# Side-chain swaps in a minibinder against ACR COG1399

The target was ACR COG1399 from the Terrabacteria group, possibly a single domain of that protein.

Target sequence: MKWSIQQLRKLPTPYHFSDTIDFSEWIKSVDDIISIDKVEVTGDISKIDEETFRFVYQFVANMELQCALTLRPVPYVIDLTCDEVYSKVDSDDYFLIEKNTVDLDEMVWTNILLEKPINVTLPNAHEILKSEGVVLDDTEGQDINDEEVLFYSNGIEEDKN

Starting binder: SPMPLADLAELYKLIFRLNPPDEAEAIVSYMLEQAEGVQFRLIERYLIRVRRRMAAAERRRRQ

No binding was measured, and every structure and effect described here is a computed prediction.

## The arginines of helix 3 and the face of helix 1

The first variant combined P4L, R41Y and R51L in the binder. Loop residue P4 had grazed target S29. In helix 3, R41 had rested against target Y86, F95 and T110 and hydrogen-bonded to the L96 backbone, while R51 had formed a salt bridge with target D92. Predicted affinity fell sharply relative to the parent, meaning the best design at that stage, which was therefore kept. No reliable complex emerged. Removing two positive charges from beside an acidic surface was a plausible cause, although the swaps were not separated.

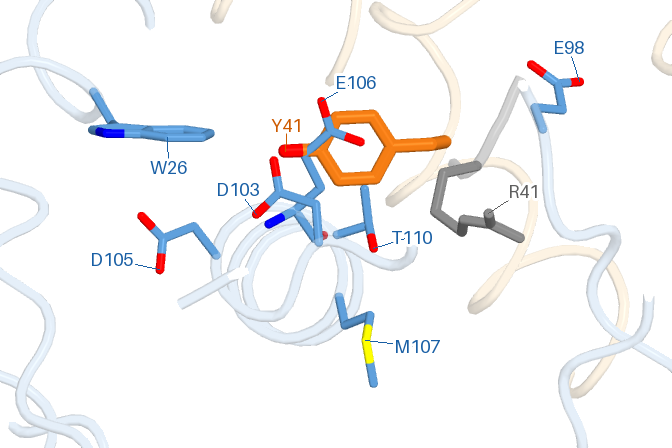
R41Y overlaid on the parent's pose near target E98, E106 and T110, with the old side chain gray, the new one orange and target residues blue. Dashes in these pictures mark polar contacts in a single prediction; only those that persist from model to model count as bonds in the text.

K13R altered a helix 1 lysine that had hydrogen-bonded to the backbone of target L114. It made no appreciable difference to predicted complex formation and was not adopted. The pose shifted, but arginine kept the bond, suggesting that either long, basic side chain could serve as the donor.

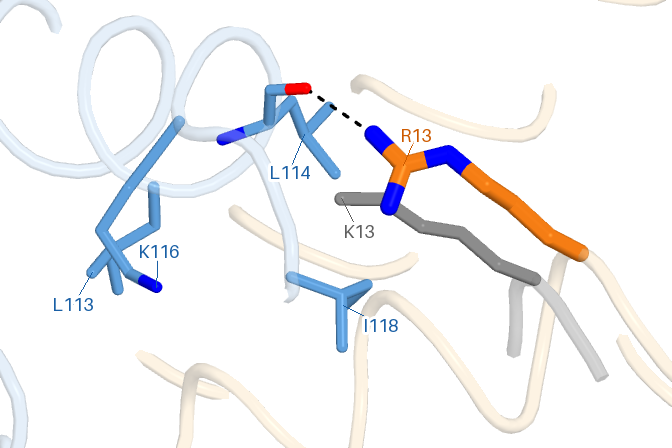
K13R with target L113, L114, K116 and I118.

R52L replaced a helix 3 arginine that had bonded to the backbone of target D83. Judged against the parent, the variant's predicted hold was far looser, and it was discarded. The binder could not be placed with confidence. A leucine side chain cannot donate a hydrogen bond, so this lone swap suggested that R52 was an important polar anchor.

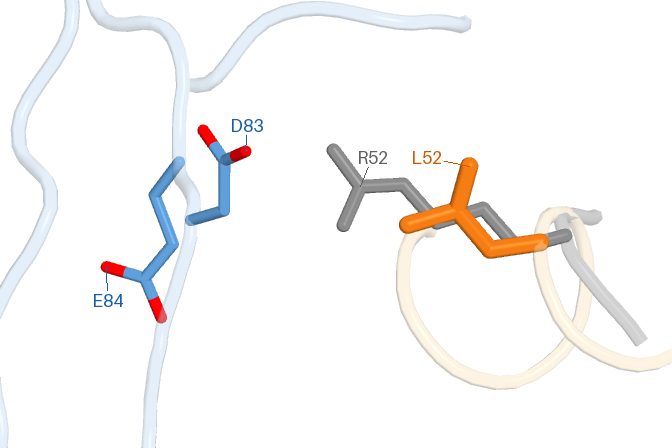
R52L with target D83 and E84.

A9M and F40T came together. In helix 1, A9 had lightly touched target L113 and L114, and in helix 3, F40 had lain against target L96 and E98. Swapping in the pair left a much weaker predicted binder, and the parent stood. With no dependable pose, crowding by methionine could not be distinguished from loss of the aromatic ring.

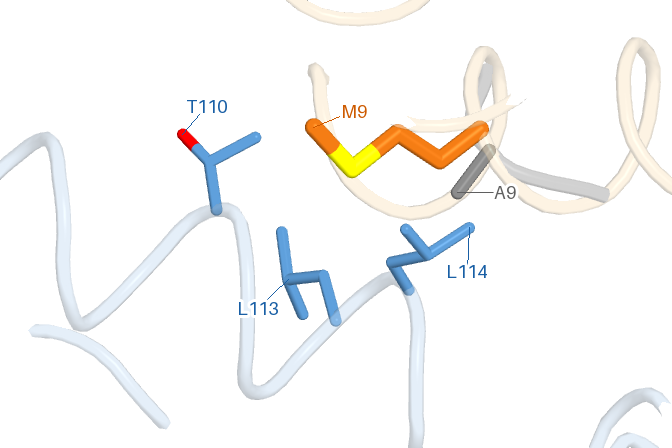
A9M with target T110, L113 and L114.

## The V30 edge and the target helix around T110

A6W enlarged a helix 1 residue that had contacted target V30. Predicted affinity stayed about level, and alanine was retained. Tryptophan spread across target S29, V30 and D31, so this edge apparently had room for bulk but offered little reward for it.

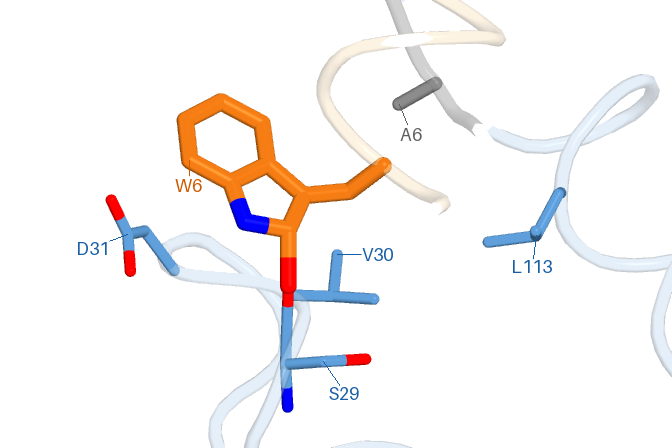
A6W with target S29, V30, D31 and L113.

L42I, E44S and R49G all lay in helix 3. L42 had nestled against target T110 and L114, and E44 had contacted target F95 and the L96 backbone. R49 had hydrogen-bonded to target N111, touched L114 and paired with E115. The consequence for predicted complex formation was a large loss, and the set was dropped. No credible binding mode remained. Glycine removes the arginine's interactions and tends to destabilize helices, but the other swaps could also have contributed.

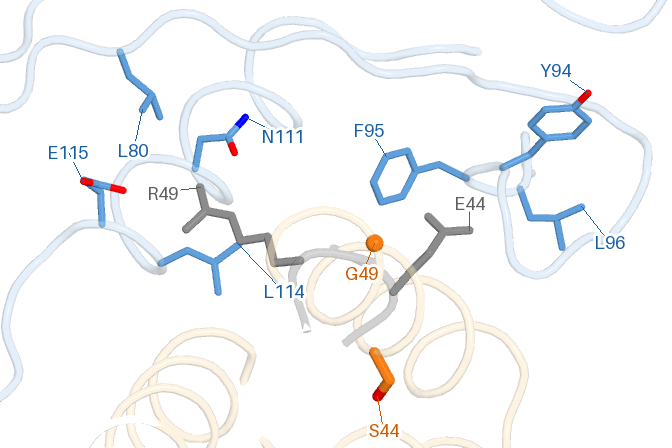
R49G and E44S with target F95, L96, N111 and E115.

L42I was then made alone, at the leucine spanning target T110 and L114. Its predicted hold was looser than the parent's, so leucine stayed. Isoleucine touched T110 but no longer L114, and the pose shifted, drawing binder R41 away from target Y86 and F95 toward E106. Branching nearer the backbone probably fitted this surface less well.

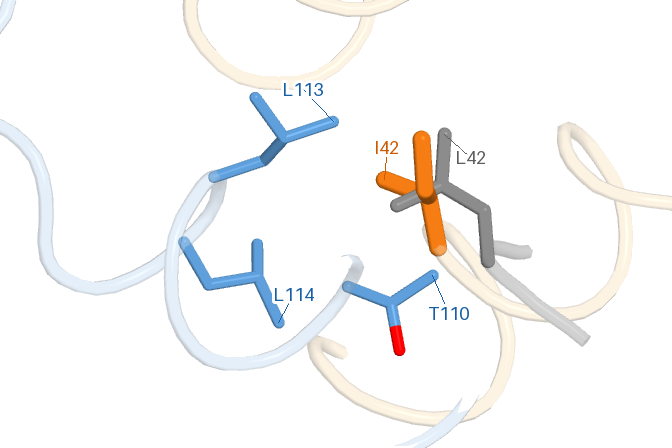
L42I with target T110, L113 and L114.

P4T accompanied R45D. Whereas P4 had only brushed target S29, R45 in helix 3 had formed a salt bridge with target E84, hydrogen-bonded to Y86, T110, N111 and the M107 backbone, and leaned on F95 and L114. The pair produced a far weaker predicted binder and was rejected. The complex could not be modelled reliably. A short, negative side chain facing target E84 seemed the likelier cause, though it was not isolated.

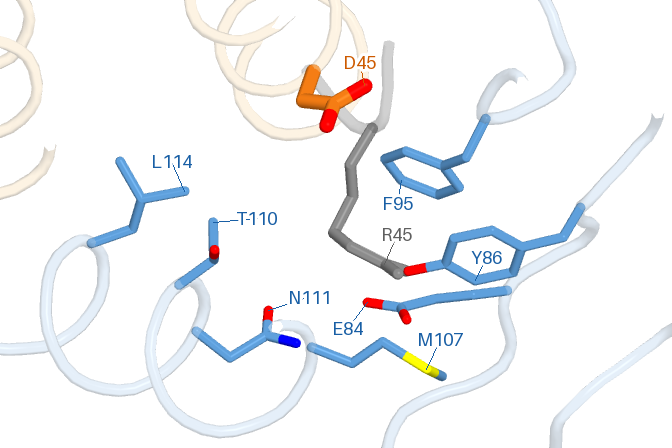
R45D with target E84, Y86, F95, T110 and N111.

## The target's D90–E98 loop and the region around I118

N19L and F40R changed a binder loop residue with no persistent target contact and the phenylalanine beside target L96 and E98. Predicted affinity rose, and this variant became the parent. R40 stayed against target L96 and added a salt bridge to D90, while L19 remained off the interface. Binder L14 also came to touch target I118. Charge complementarity with the acidic loop was a reasonable explanation, although a contribution from N19L could not be excluded.

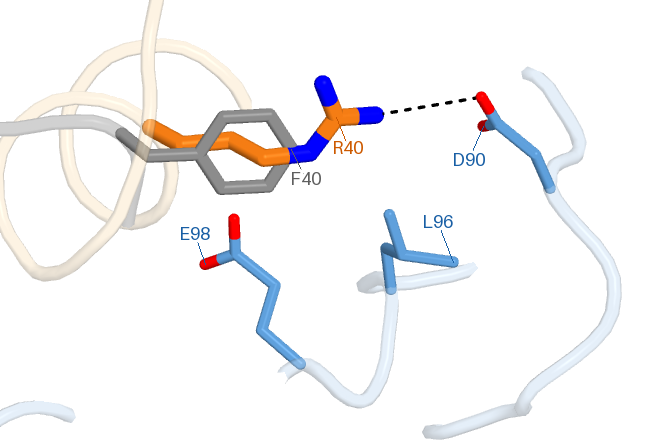
F40R with target D90, L96 and E98.

L14A shortened the helix 1 leucine now lying against target I118. Predicted complex formation was essentially unchanged, and the parent was kept. Alanine lost the contact, while binder K13 regained its bond to the target L114 backbone. The leucine's contact was either minor or offset by that adjustment.

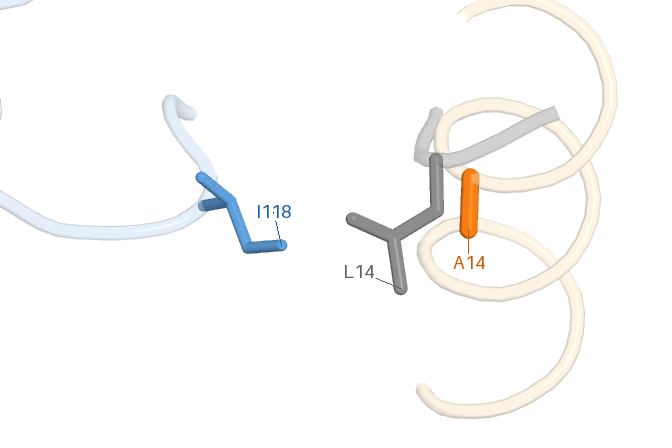
L14A with target I118.

E44Q neutralized the helix 3 glutamate that had met target F95 and the L96 backbone. The variant's predicted hold was firmer, and it was carried forward. Q44 itself only skimmed target D90, F95 and L96, but binder R41 left target Y86 and F95 to form salt bridges with E98 and E106. Removing a negative charge probably eased repulsion from the acidic loop and may have freed R41 to pair with the target.

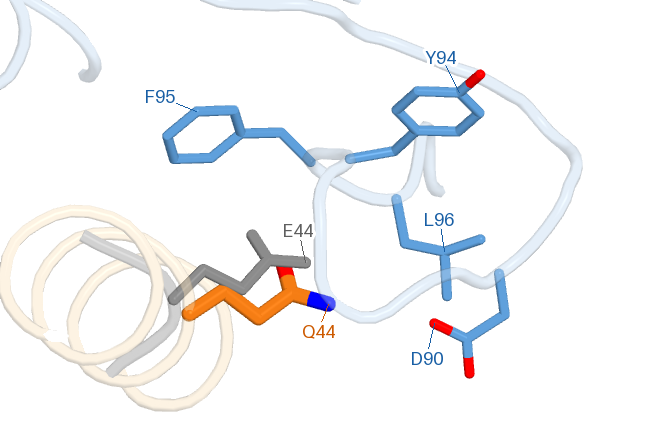
E44Q with target D90, Y94, F95 and L96.

K13E, R45H and R52M were applied together. K13 had bonded to the target backbone at L113 and K116, close to the like charge of K116. R45 had occupied its site by target E84 and Y86, and R52 had bonded to the target D83 backbone. These swaps left a much weaker predicted binder and were abandoned. No trustworthy pose was found. Each removed a long, basic hydrogen-bond donor, so any of them could have been responsible.

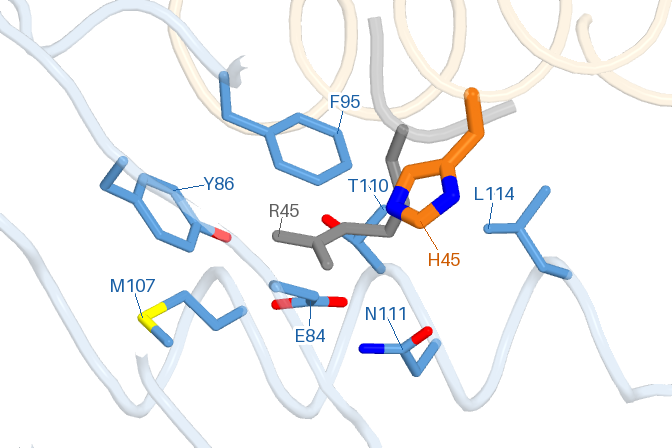
R45H with target E84, Y86, F95, T110 and N111.

E10R, L18E and L32R followed. E10 in helix 1 had paired with target K116 and touched I118, while L18 in helix 1 and L32 in helix 2 had made no lasting target contact. Predicted affinity increased, making this the new parent. R10 merely grazed target I118 and E18 stayed clear, but R32 formed a salt bridge with target D92. The pose shifted, and binder Q44 now bonded to the target backbone at S91, D92 and Y94. Closer engagement of that loop may have outweighed the lost K116 pairing, though no single swap could be credited.

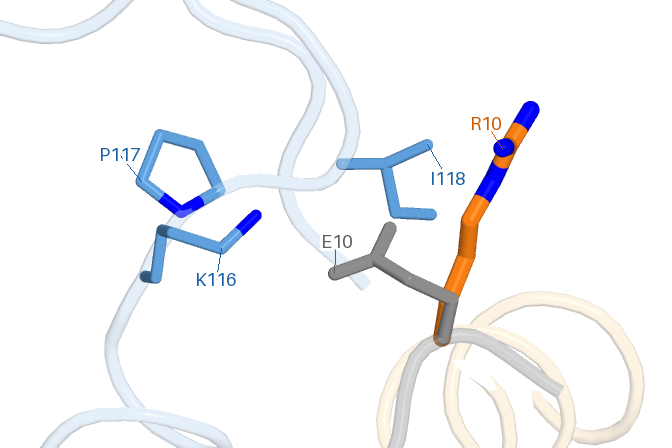
E10R with target K116, P117 and I118.

## Helix 1 and the middle of helix 3

K13S was paired with R53T. K13 had bonded to the target backbone at L113, L114 and K116 and touched I118, whereas R53 in helix 3 had only brushed target E115 and N161. The result was a loss in predicted complex formation, and neither swap was kept. S13 retained only the I118 contact, and T53 skimmed target N154 and I156. Serine was probably too short to reach the backbone carbonyls, although R53T may have added to the loss.

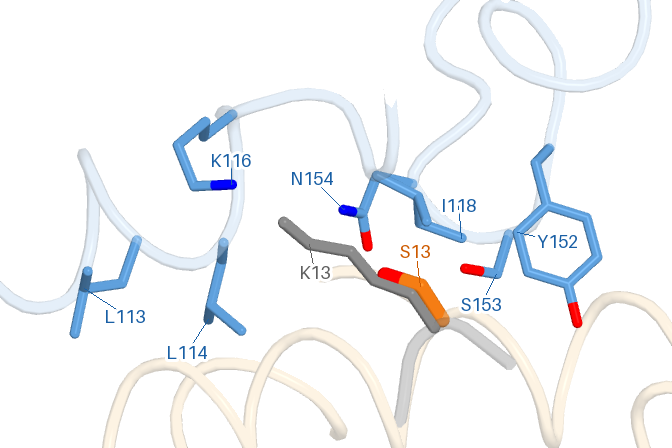
K13S with target L113, L114, K116 and I118.

A9M, R41N and R45D replaced the alanine against target L113, the arginine bridging target E98 and E106, and the arginine paired with target E84. The predicted hold was far looser, and the parent stood. M9 reached target L113 and L114, but N41 lost its salt bridges, and D45 lost its hydrogen bonds while placing a negative charge near target E84. The electrostatic changes offered the simplest explanation.

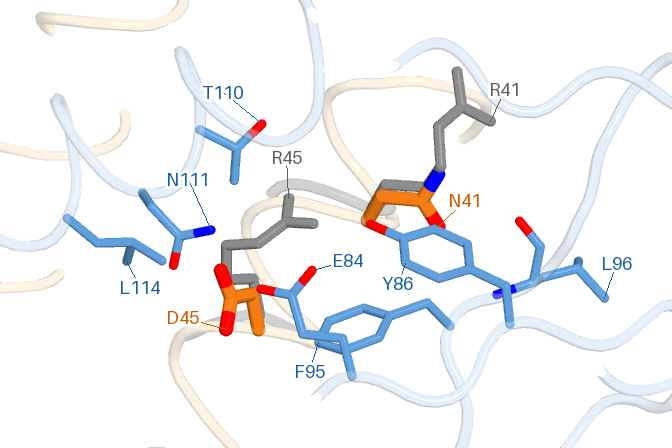
R45D and R41N with target E84, Y86, F95 and L96.

A9L, R32K and Q44L altered the contact with target L113, the salt bridge to target D92 and the glutamine bonded to the target's S91–Y94 backbone. Together they gave a far weaker predicted binder and were set aside. K32 preserved the salt bridge, and L9 touched target L113 and L114. L44 lay against target D92 and F95 without hydrogen bonding, and binder R51 and R52 also lost their backbone bonds. Leucine likely left the loop's polar groups unsatisfied, though bulk at position 9 remained another suspect.

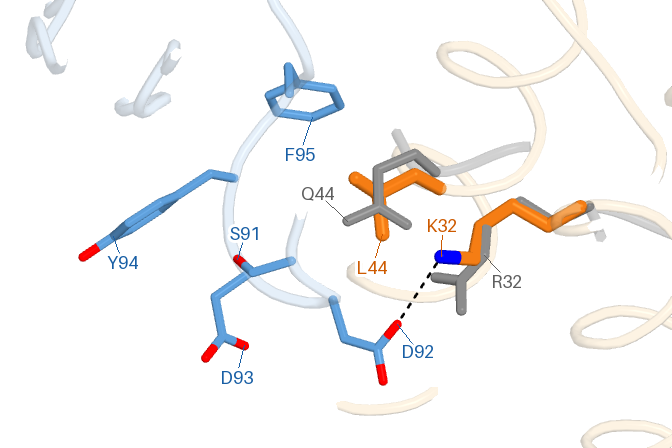
Q44L and R32K with target S91, D92, Y94 and F95.

Y12V changed a helix 1 tyrosine that had no sustained contact with the target. Predicted affinity rose, and the variant replaced the parent. Valine made only glancing contact with target L114, so the contacts did not explain the gain.

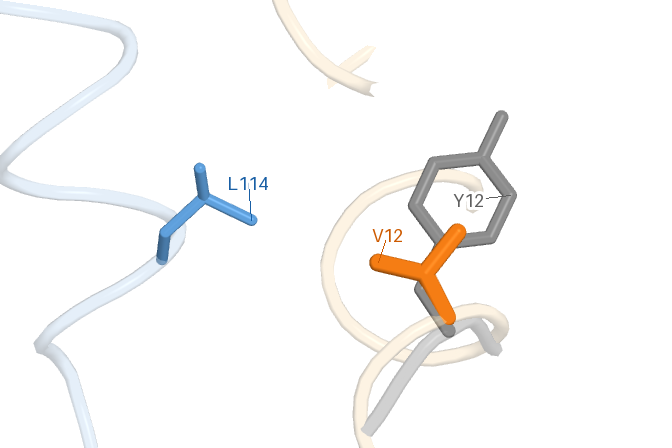
Y12V with target L114.

V38R and Q44K changed the helix 3 valine against target E106 and the glutamine bonded to the target's S91–Y94 backbone. Predicted complex formation showed little difference, and the parent was retained. R38 paired with target E106, while K44 paired with target D90 and kept backbone bonds to S91 and Y94. Binder R40 lost its own bridge to target D90, suggesting that the added charges partly competed for partners already in use.

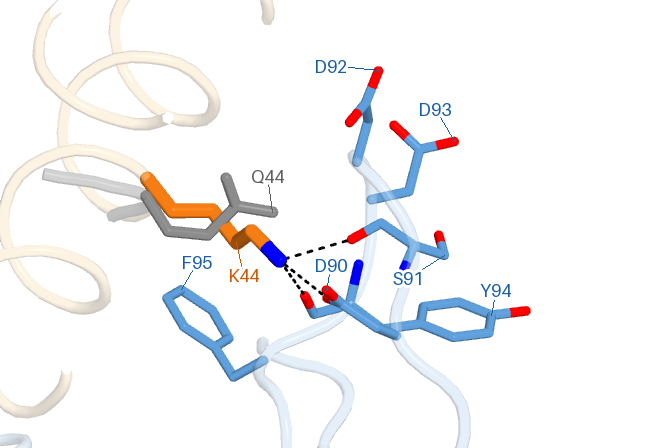
Q44K with target D90, S91, Y94 and F95.

K13V, V38Y and Q44I replaced the lysine bonded to the target backbone at L113 and K116, the valine beside target E106, and the same loop-binding glutamine. The predicted hold was much looser than the parent's, and the swaps were not adopted. Y38 contacted target E106 and T110, but V13 and I44 made only faint contacts, and binder R40 lost its bridge to target D90. The missing backbone hydrogen bonds probably mattered most.

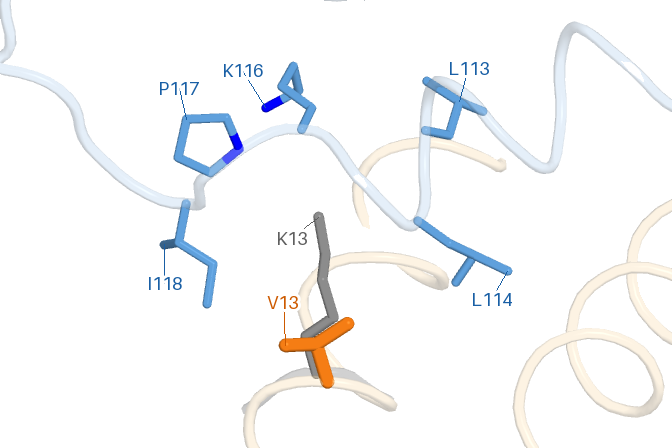
K13V with target L113, L114, K116 and I118.

## The complete interface

The best design overall was the Y12V variant, which also carried E10R, L18E, N19L, L32R, F40R and E44Q. It was predicted to bind far better than the starting binder, with a confidently modelled interface.

Final binder: SPMPLADLARLVKLIFRELPPDEAEAIVSYMREQAEGVQRRLIQRYLIRVRRRMAAAERRRRQ

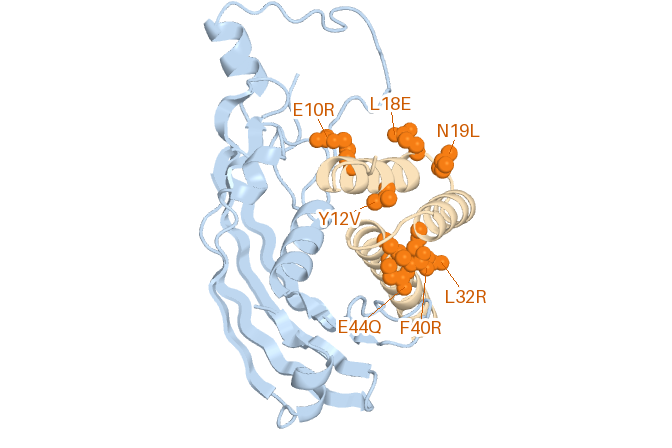
The whole final complex, with the target pale blue, the binder pale orange and side chains that differ from the start as orange spheres.

The predictions favored a basic helix 3 matched to the target's acidic surface. Binder R45 sat at the center, paired with target E84 and bonded to Y86 and T110. Around it, binder R32, R40, R41 and R49 paired with target D92, D90, E98/E106 and E115, respectively. Further positive charge at binder positions 38 and 44 together brought no predicted benefit.

The target's exposed backbone called for long hydrogen-bond donors: lysine or arginine at binder position 13, glutamine rather than glutamate at 44, and arginine at 51 and especially 52. Nonpolar contact was best served by leucine rather than isoleucine at 42, against target T110 and L114, while positions 6 and 14 tolerated changes in size. Valine was preferred to tyrosine at 12.

The predictions argued against leucine at binder position 52. They also disfavored replacing R41 or R45, short side chains at 13, aliphatic ones at 44 and bulky ones at 9, although these were seen only in combined swaps.